# Shaping a minibinder for a PilT domain protein

The target is a bacterial PilT protein domain protein, or possibly one domain of it.

Target sequence: MKYLVDTHILLWSFIEPEQLSKNVKIILLDENNDIYYSPINLWEISIKYSLKKLDLKGLKPEEFFEELDNSYYLCKEINNPDIITNYHLPLHHKDPFDRFLVWEAIRNDFVLITVDGSINEYKNDGLRTVN

Starting minibinder, 76 residues: SLRELVEQAREIAERFDDDRFREAYEILRDFVEAGREDDEDELANTVFRAISALRSARDFSDEDARELARELRRLL

The predicted pose of the binder on its target:
Amino acid sequence: MKYLVDTHILLWSFIEPEQLSKNVKIILLDENNDIYYSPINLWEISIKYSLKKLDLKGLKPEEFFEELDNSYYLCKEINNPDIITNYHLPLHHKDPFDRFLVWEAIRNDFVLITVDGSINEYKNDGLRTVN
Amino acid sequence: SLRELVEQAREIAERFDDDRFREAYEILRDFVEAGREDDEDELANTVFRAISALRSARDFSDEDARELARELRRLL
Repeated sequence: MKYLVDTHILLWSFIEPEQLSKNVKIILLDENNDIYYSPINLWEISIKYSLKKLDLKGLKPEEFFEELDNSYYLCKEINNPDIITNYHLPLHHKDPFDRFLVWEAIRNDFVLITVDGSINEYKNDGLRTVN
Repeated sequence: SLRELVEQAREIAERFDDDRFREAYEILRDFVEAGREDDEDELANTVFRAISALRSARDFSDEDARELARELRRLL
């Protein structure tokens, strides 16, 4: 199964695994699953770090990325259609990071791993989620 | 037992020149040495960190490493 993580899940998997549910831990650790992150996760991390809204437990964003790049995570490369067609996604949610991840998951058949219940409205648009 | 799994991790870490196998062994060894084996939350987090390290190793295709990861996962 192909999974895409939101930024909270990504960060918690490296620095606060106690925040992950048991179900998410099992999914992330199953060698038969393909676990993806998006460059959009990295952008969100960088922005929130500069705004002092993100605690990386003493790591700089570059150090976090080095751990991620040397991990089992796969990078989902962004293509231009995934970006420019996002306007088709209904405006249930206004956070551009979340909108991108939701649309990426719908277009590319990912299951989105997320703790954010507010995106469940997108199930009618083809979004699949786990937590 | 968890002590048996620590020994398996040590043996794997000695066979390969791979920092991730060393990391997995050290995570498990330190947990056992701290005497916190009956703390279920600490065990689950320790298991998660150890398996994540194993899966990130260049030599994770090794069957003993895969089996160790599966045995550790059963502790969740």

The target's site has a largely nonpolar patch formed by Pro17, Leu20, Ile26, Leu28, Leu29 and Tyr72, along with the acidic Glu18, Asp30, Glu31 and Glu67. All structures and outcomes here are computational predictions that no measurement has confirmed. Each mutant is compared with the parent sequence, meaning the best design so far.

## p.Ser52Tyr

Q: Ser52, in binder helix 3, only grazes target Leu29 and Tyr72. What happens with tyrosine there?

A: Predicted binding is greatly reduced, and the binder cannot be placed reliably. The position probably lacks room for a ring.

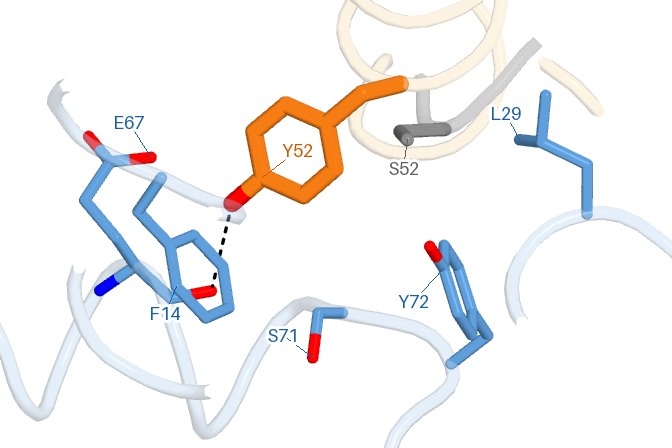
The p.Ser52Tyr change, with the old side chain gray, the new one orange, and target residues including Leu29 and Tyr72 blue. Throughout, dashed lines are the polar contacts of just the one model drawn; the discussion ignores those that don't recur across predictions.

## p.Arg20Lys/p.Phe48Met

Q: Arg20, in binder helix 2, forms a salt bridge with target Glu67 and a hydrogen bond to the Asn70 backbone. Phe48, in helix 3, nestles among target Ser13, Pro17, Leu20, Lys25, Leu28 and Leu29. How do lysine and methionine compare?

A: They come out far behind in the prediction, with no trustworthy binding geometry. Charge and hydrophobicity are preserved, so shape may matter, although either change could be responsible.

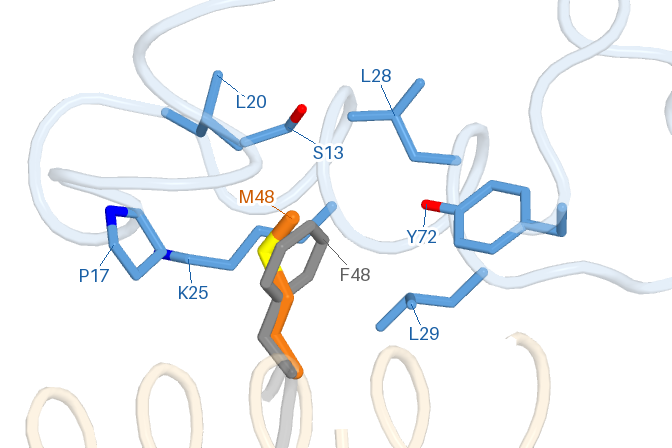
The p.Phe48Met change beside target Pro17, Leu20, Leu28 and Leu29.

## p.Ile51Tyr

Q: Ile51, in binder helix 3, rests against target Leu29. What does a larger side chain with a hydroxyl do?

A: It is computed to be unfavorable. Tyr51 still meets target Leu29 and hydrogen-bonds to the Leu29 and Glu31 backbones. Binder Phe60 gains contact with target Glu31, while binder Arg55 trades its packing against target Leu29 for backbone bonds to Asp30 and Asn33. Accommodating the ring may cost more than these bonds return.

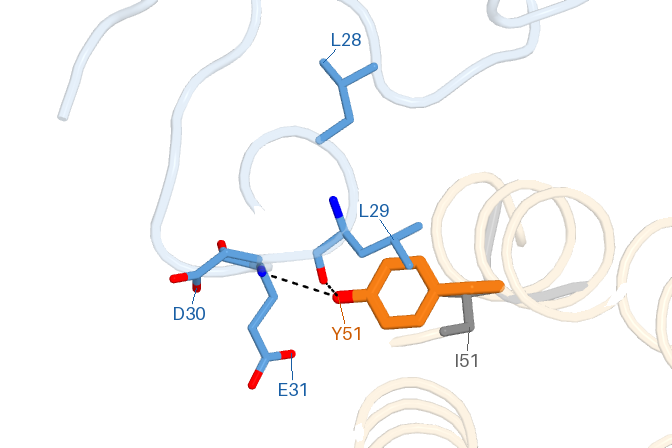
The p.Ile51Tyr change with target Leu28, Leu29, Asp30 and Glu31.

## p.Asn45Leu/p.Ser52Gly

Q: In binder helix 3, Asn45 lies against target Glu18, and Ser52 skims target Leu29 and Tyr72. What follows from leucine and glycine?

A: Predicted affinity is lower. Leu45 reaches target Pro17 as well as Glu18, and Gly52 remains in marginal contact. Glycine may loosen the helix, or leucine may suit its acidic neighbor poorly, but the effects cannot be separated.

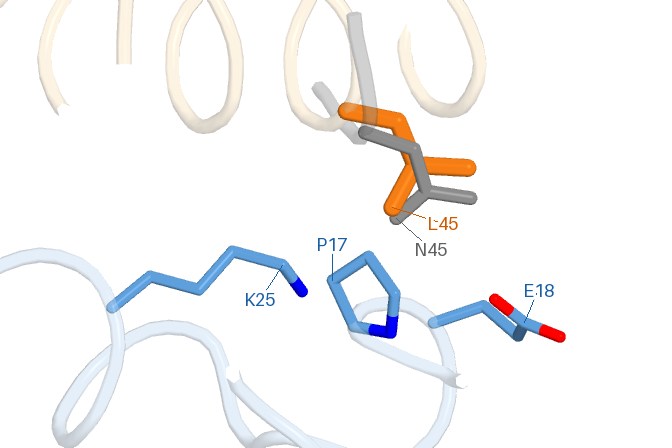
The p.Asn45Leu change near target Pro17, Glu18 and Lys25.

## p.Phe48Ser

Q: Binder Phe48 covers the target patch around Pro17, Leu20, Leu28 and Leu29. What if it alone becomes serine?

A: The change is predicted to be very harmful, and no dependable arrangement of the complex emerges. A small polar side chain presumably cannot bury the surface that the ring covers.

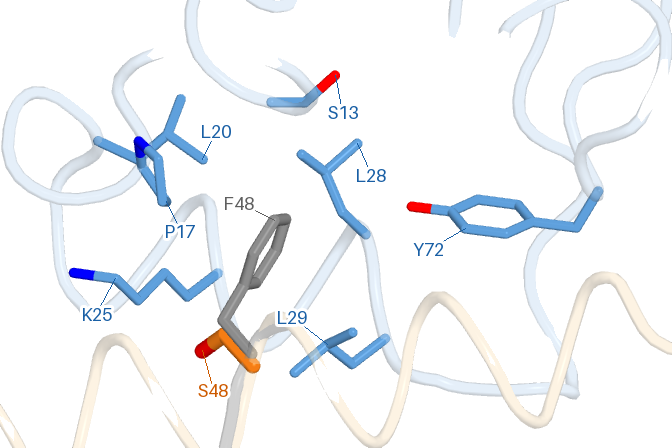
The p.Phe48Ser mutant laid onto the parent's pose, with target Pro17, Leu20, Leu28 and Leu29.

## p.Ser56Met

Q: Ser56, in binder helix 3, touches target Ser71 and hydrogen-bonds to the Tyr72 backbone. How does methionine fare?

A: Predicted binding is essentially unchanged, and serine stays. Met56 leans on target Glu67 instead, while binder Arg20, Arg55 and Arg70 lose contacts with target Asn70, Leu29 and Glu31, respectively. The new packing may offset those losses.

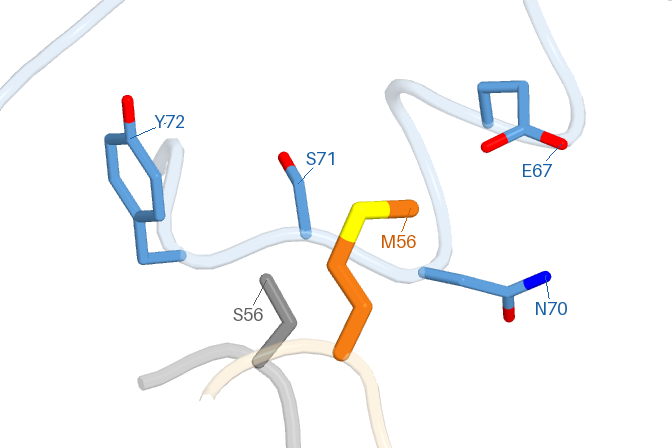
The p.Ser56Met change among target Glu67, Asn70, Ser71 and Tyr72.

## p.Phe48Trp/p.Arg73Leu

Q: Binder Phe48 occupies the nonpolar patch, and Arg73, in helix 4, forms a salt bridge with target Asp30. What do tryptophan and leucine do together?

A: They come out ahead in the prediction, and this mutant becomes the parent sequence. Trp48 keeps the same neighbors and adds a hydrogen bond to the target Ser13 backbone. Leu73 lies across target Ile26, Leu29 and Asp30, while binder Asn45 and Arg49 lose touch with target Glu18 and Pro17. Extra nonpolar burial is a plausible reason, but this mutant alone cannot assign the credit.

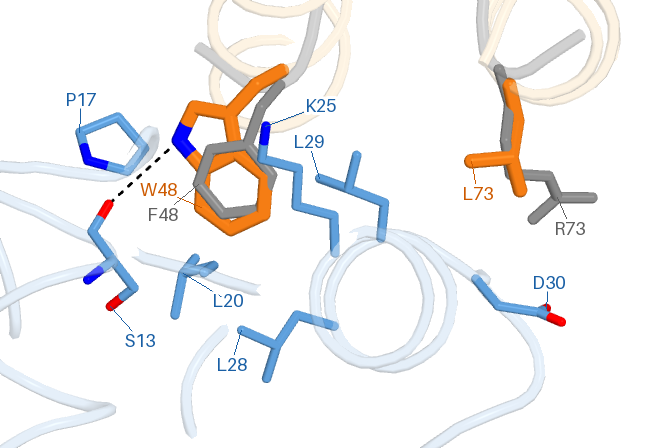
The p.Phe48Trp/p.Arg73Leu changes with target Ser13, Pro17, Leu29 and Asp30.

## p.Leu73Arg

Q: Binder Leu73 now touches target Ile26, Leu29 and Asp30. What if arginine returns while Trp48 stays?

A: Predicted affinity is much lower, so leucine is kept. Arg73 regains the salt bridge to target Asp30 and still meets Leu29, but misses Ile26. Binder Arg55 also loses a bond to the target Leu29 backbone. With position 73 isolated, nonpolar packing appears to be worth more than the charge pair.

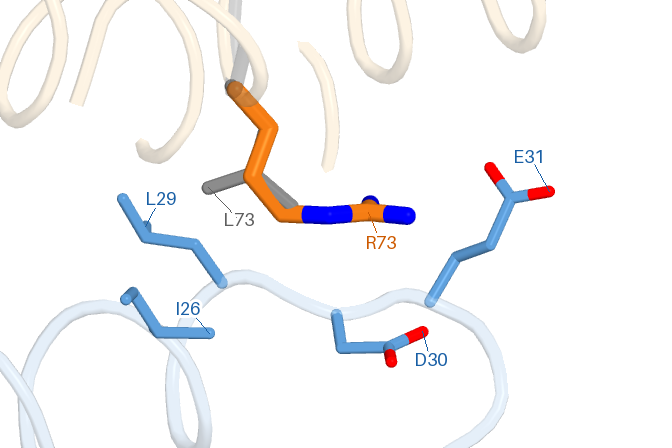
The p.Leu73Arg change facing target Ile26, Leu29, Asp30 and Glu31.

## p.Arg20Glu/p.Leu76Ala

Q: Binder Arg20 hydrogen-bonds to the target Asn70 backbone, and the binder's terminal Leu76 bonds through its own backbone to target Lys22. What comes of glutamate and alanine?

A: The pair is computed to be strongly unfavorable, leaving the binder's placement uncertain. Glu20 might be repelled by target Glu67, and alanine offers less nonpolar surface, but neither effect is tested alone.

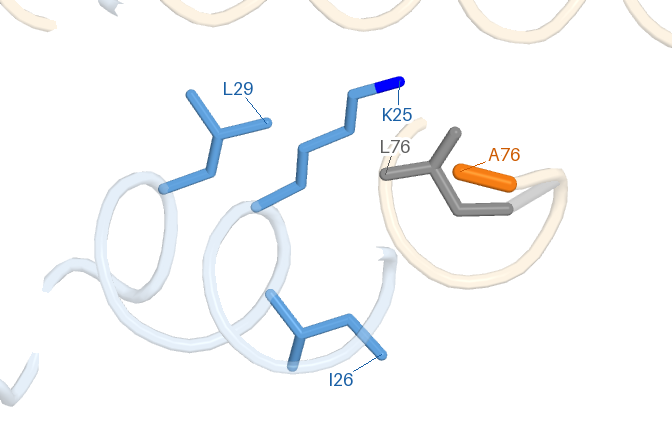
The p.Leu76Ala change beside target Lys25, Ile26 and Leu29.

## p.Ile51Gly

Q: Binder Ile51 sits against target Leu29. What happens when its side chain is removed?

A: Predicted binding is improved, and Gly51 joins the parent sequence. It hardly reaches target Leu29, and binder Arg55 loses its bond to that residue's backbone, so the contacts do not explain the gain. Given the earlier tyrosine result, less bulk here may let the helix settle more comfortably.

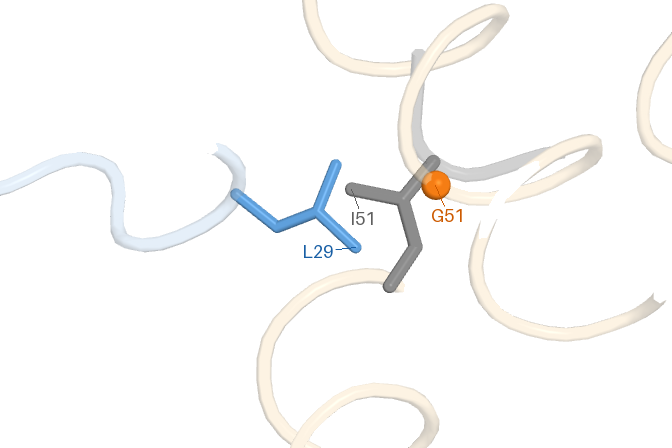
The p.Ile51Gly change opposite target Leu29.

## p.Arg20Met/p.Arg55Gly

Q: Binder Arg20 bonds to the target Asn70 backbone. Arg55, in helix 3, bonds to the backbones of target Leu28, Asp30 and Asn33 and lies along Leu29 and Tyr72. How do methionine and glycine perform?

A: This mutant comes out far behind in the prediction. Met20 finds no lasting partner, and Gly55 only brushes target Tyr72. Losing the arginines' hydrogen bonds is the likely cost, though each one's share is unknown.

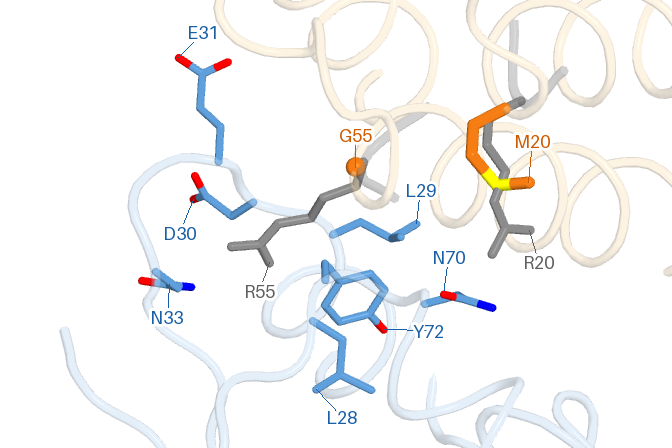
The p.Arg20Met/p.Arg55Gly changes with target Leu28, Asp30, Asn33, Asn70 and Tyr72.

## p.Leu73Phe

Q: Binder Leu73 spans target Ile26, Leu29 and Asp30. What does an aromatic ring do in its place?

A: It is predicted to be very harmful. Phe73 retains only the contact with target Ile26, suggesting that this spot needs leucine's branched shape as well as its hydrophobicity.

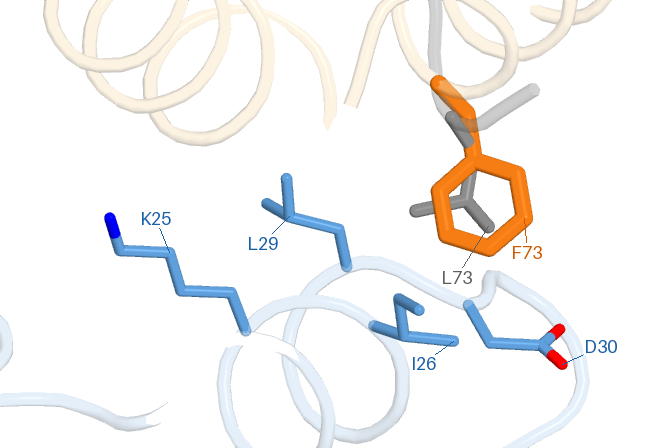
The p.Leu73Phe change near target Lys25, Ile26, Leu29 and Asp30.

## p.Trp48Phe

Q: Binder Trp48 covers the nonpolar patch and hydrogen-bonds to the target Ser13 backbone. What if phenylalanine returns?

A: Predicted affinity is higher, and Phe48 is carried forward. It touches the same target residues without that bond. Binder Arg20 regains its salt bridge to target Glu67, and binder Asn45 meets target Glu18 and bonds to Lys25. Binder Arg55 and Arg66 lose packing against target Leu29 and Glu31, respectively. The smaller ring may seat the binder better, at least alongside Gly51 and Leu73.

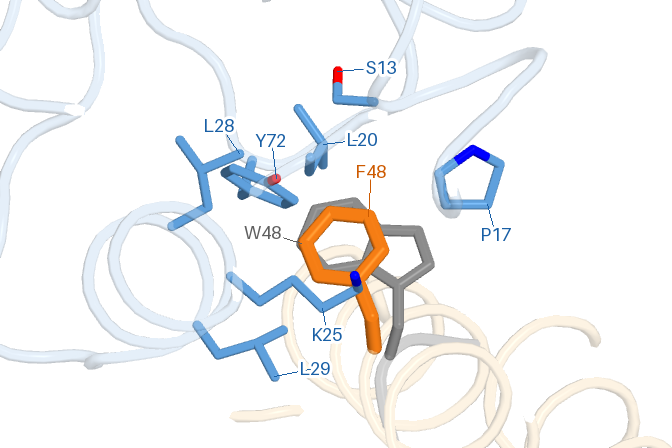
The p.Trp48Phe change among target Ser13, Pro17, Leu20, Lys25 and Leu29.

## p.Val47Ile

Q: Val47, in binder helix 3, makes only faint contact with target Leu29. What does an extra carbon do?

A: It is predicted to be harmless but no real help, so valine stays. Ile47 is just as peripheral, and probably buries little more.

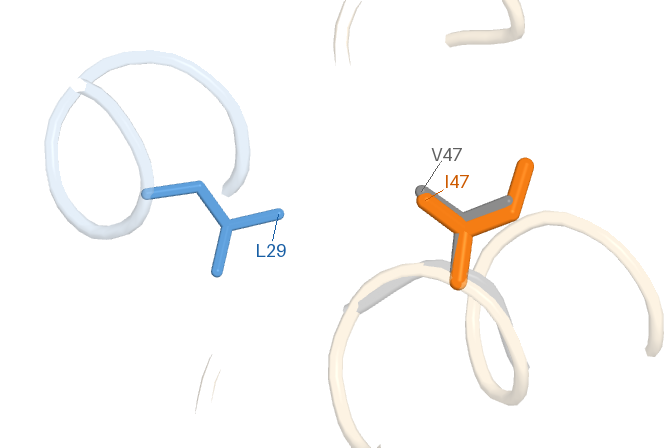
The p.Val47Ile change near target Leu29.

## p.Phe60Trp

Q: Phe60, in a binder loop, rests on target Glu31. How does tryptophan compare?

A: The two come out about level in the prediction, and phenylalanine remains. Trp60 scarcely meets target Glu31, which suggests that this contact contributes little.

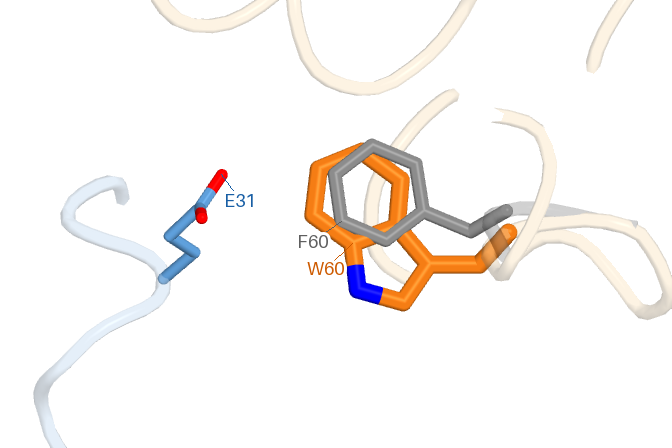
The p.Phe60Trp change beside target Glu31.

## p.Arg49Ile

Q: Arg49, in binder helix 3, leans against target Pro17. What happens with uncharged isoleucine?

A: Predicted binding is about unchanged, and the parent sequence stands. Ile49 also touches target Pro17, so this contact seems to rely on the carbon chain more than the charge.

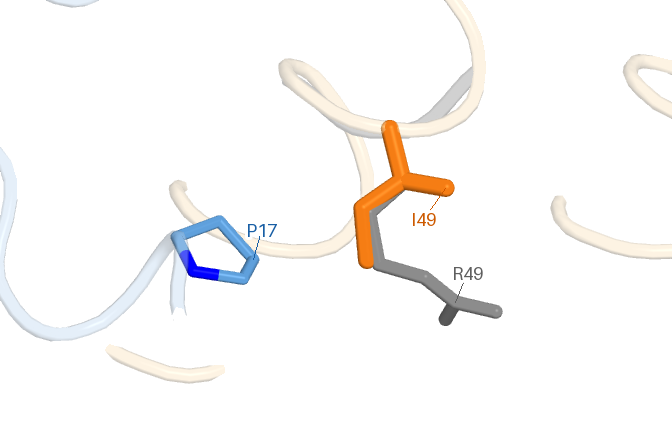
The p.Arg49Ile change next to target Pro17.

## The resulting design and what the target wants

The best design overall carries p.Ile51Gly/p.Arg73Leu. It comes out far ahead of the start in the prediction, with a confidently modelled interface.

Final sequence: SLRELVEQAREIAERFDDDRFREAYEILRDFVEAGREDDEDELANTVFRAGSALRSARDFSDEDARELARELLRLL

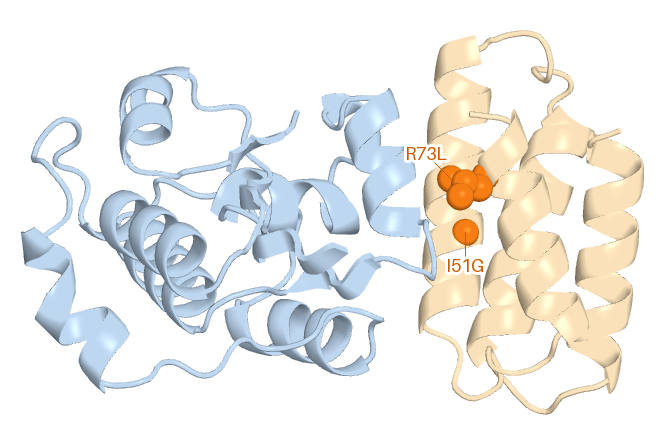
The whole final complex, with the target pale blue, the binder pale orange, and the changes p.Ile51Gly/p.Arg73Leu as orange spheres.

The predictions favor a binder that covers the target's nonpolar patch with well-fitted side chains: phenylalanine at binder position 48, leucine at 73 against target Ile26 and Leu29, and minimal bulk at 51.

Around that core, they favor keeping binder Arg55 for its bonds to the target backbone and Arg20 for target Glu67 and Asn70, although that evidence comes from paired changes. Binder Arg66 and Arg70 pair with target Glu31 but are never varied. Binder positions 47, 49, 56 and 60 each tolerate the one alternative tried.

The predictions argue against tyrosine at binder position 51 or 52, serine at 48, and arginine or phenylalanine at 73. Tryptophan at 48 also trails phenylalanine despite its extra hydrogen bond, so on this surface fit appears to count for more than added polar contacts.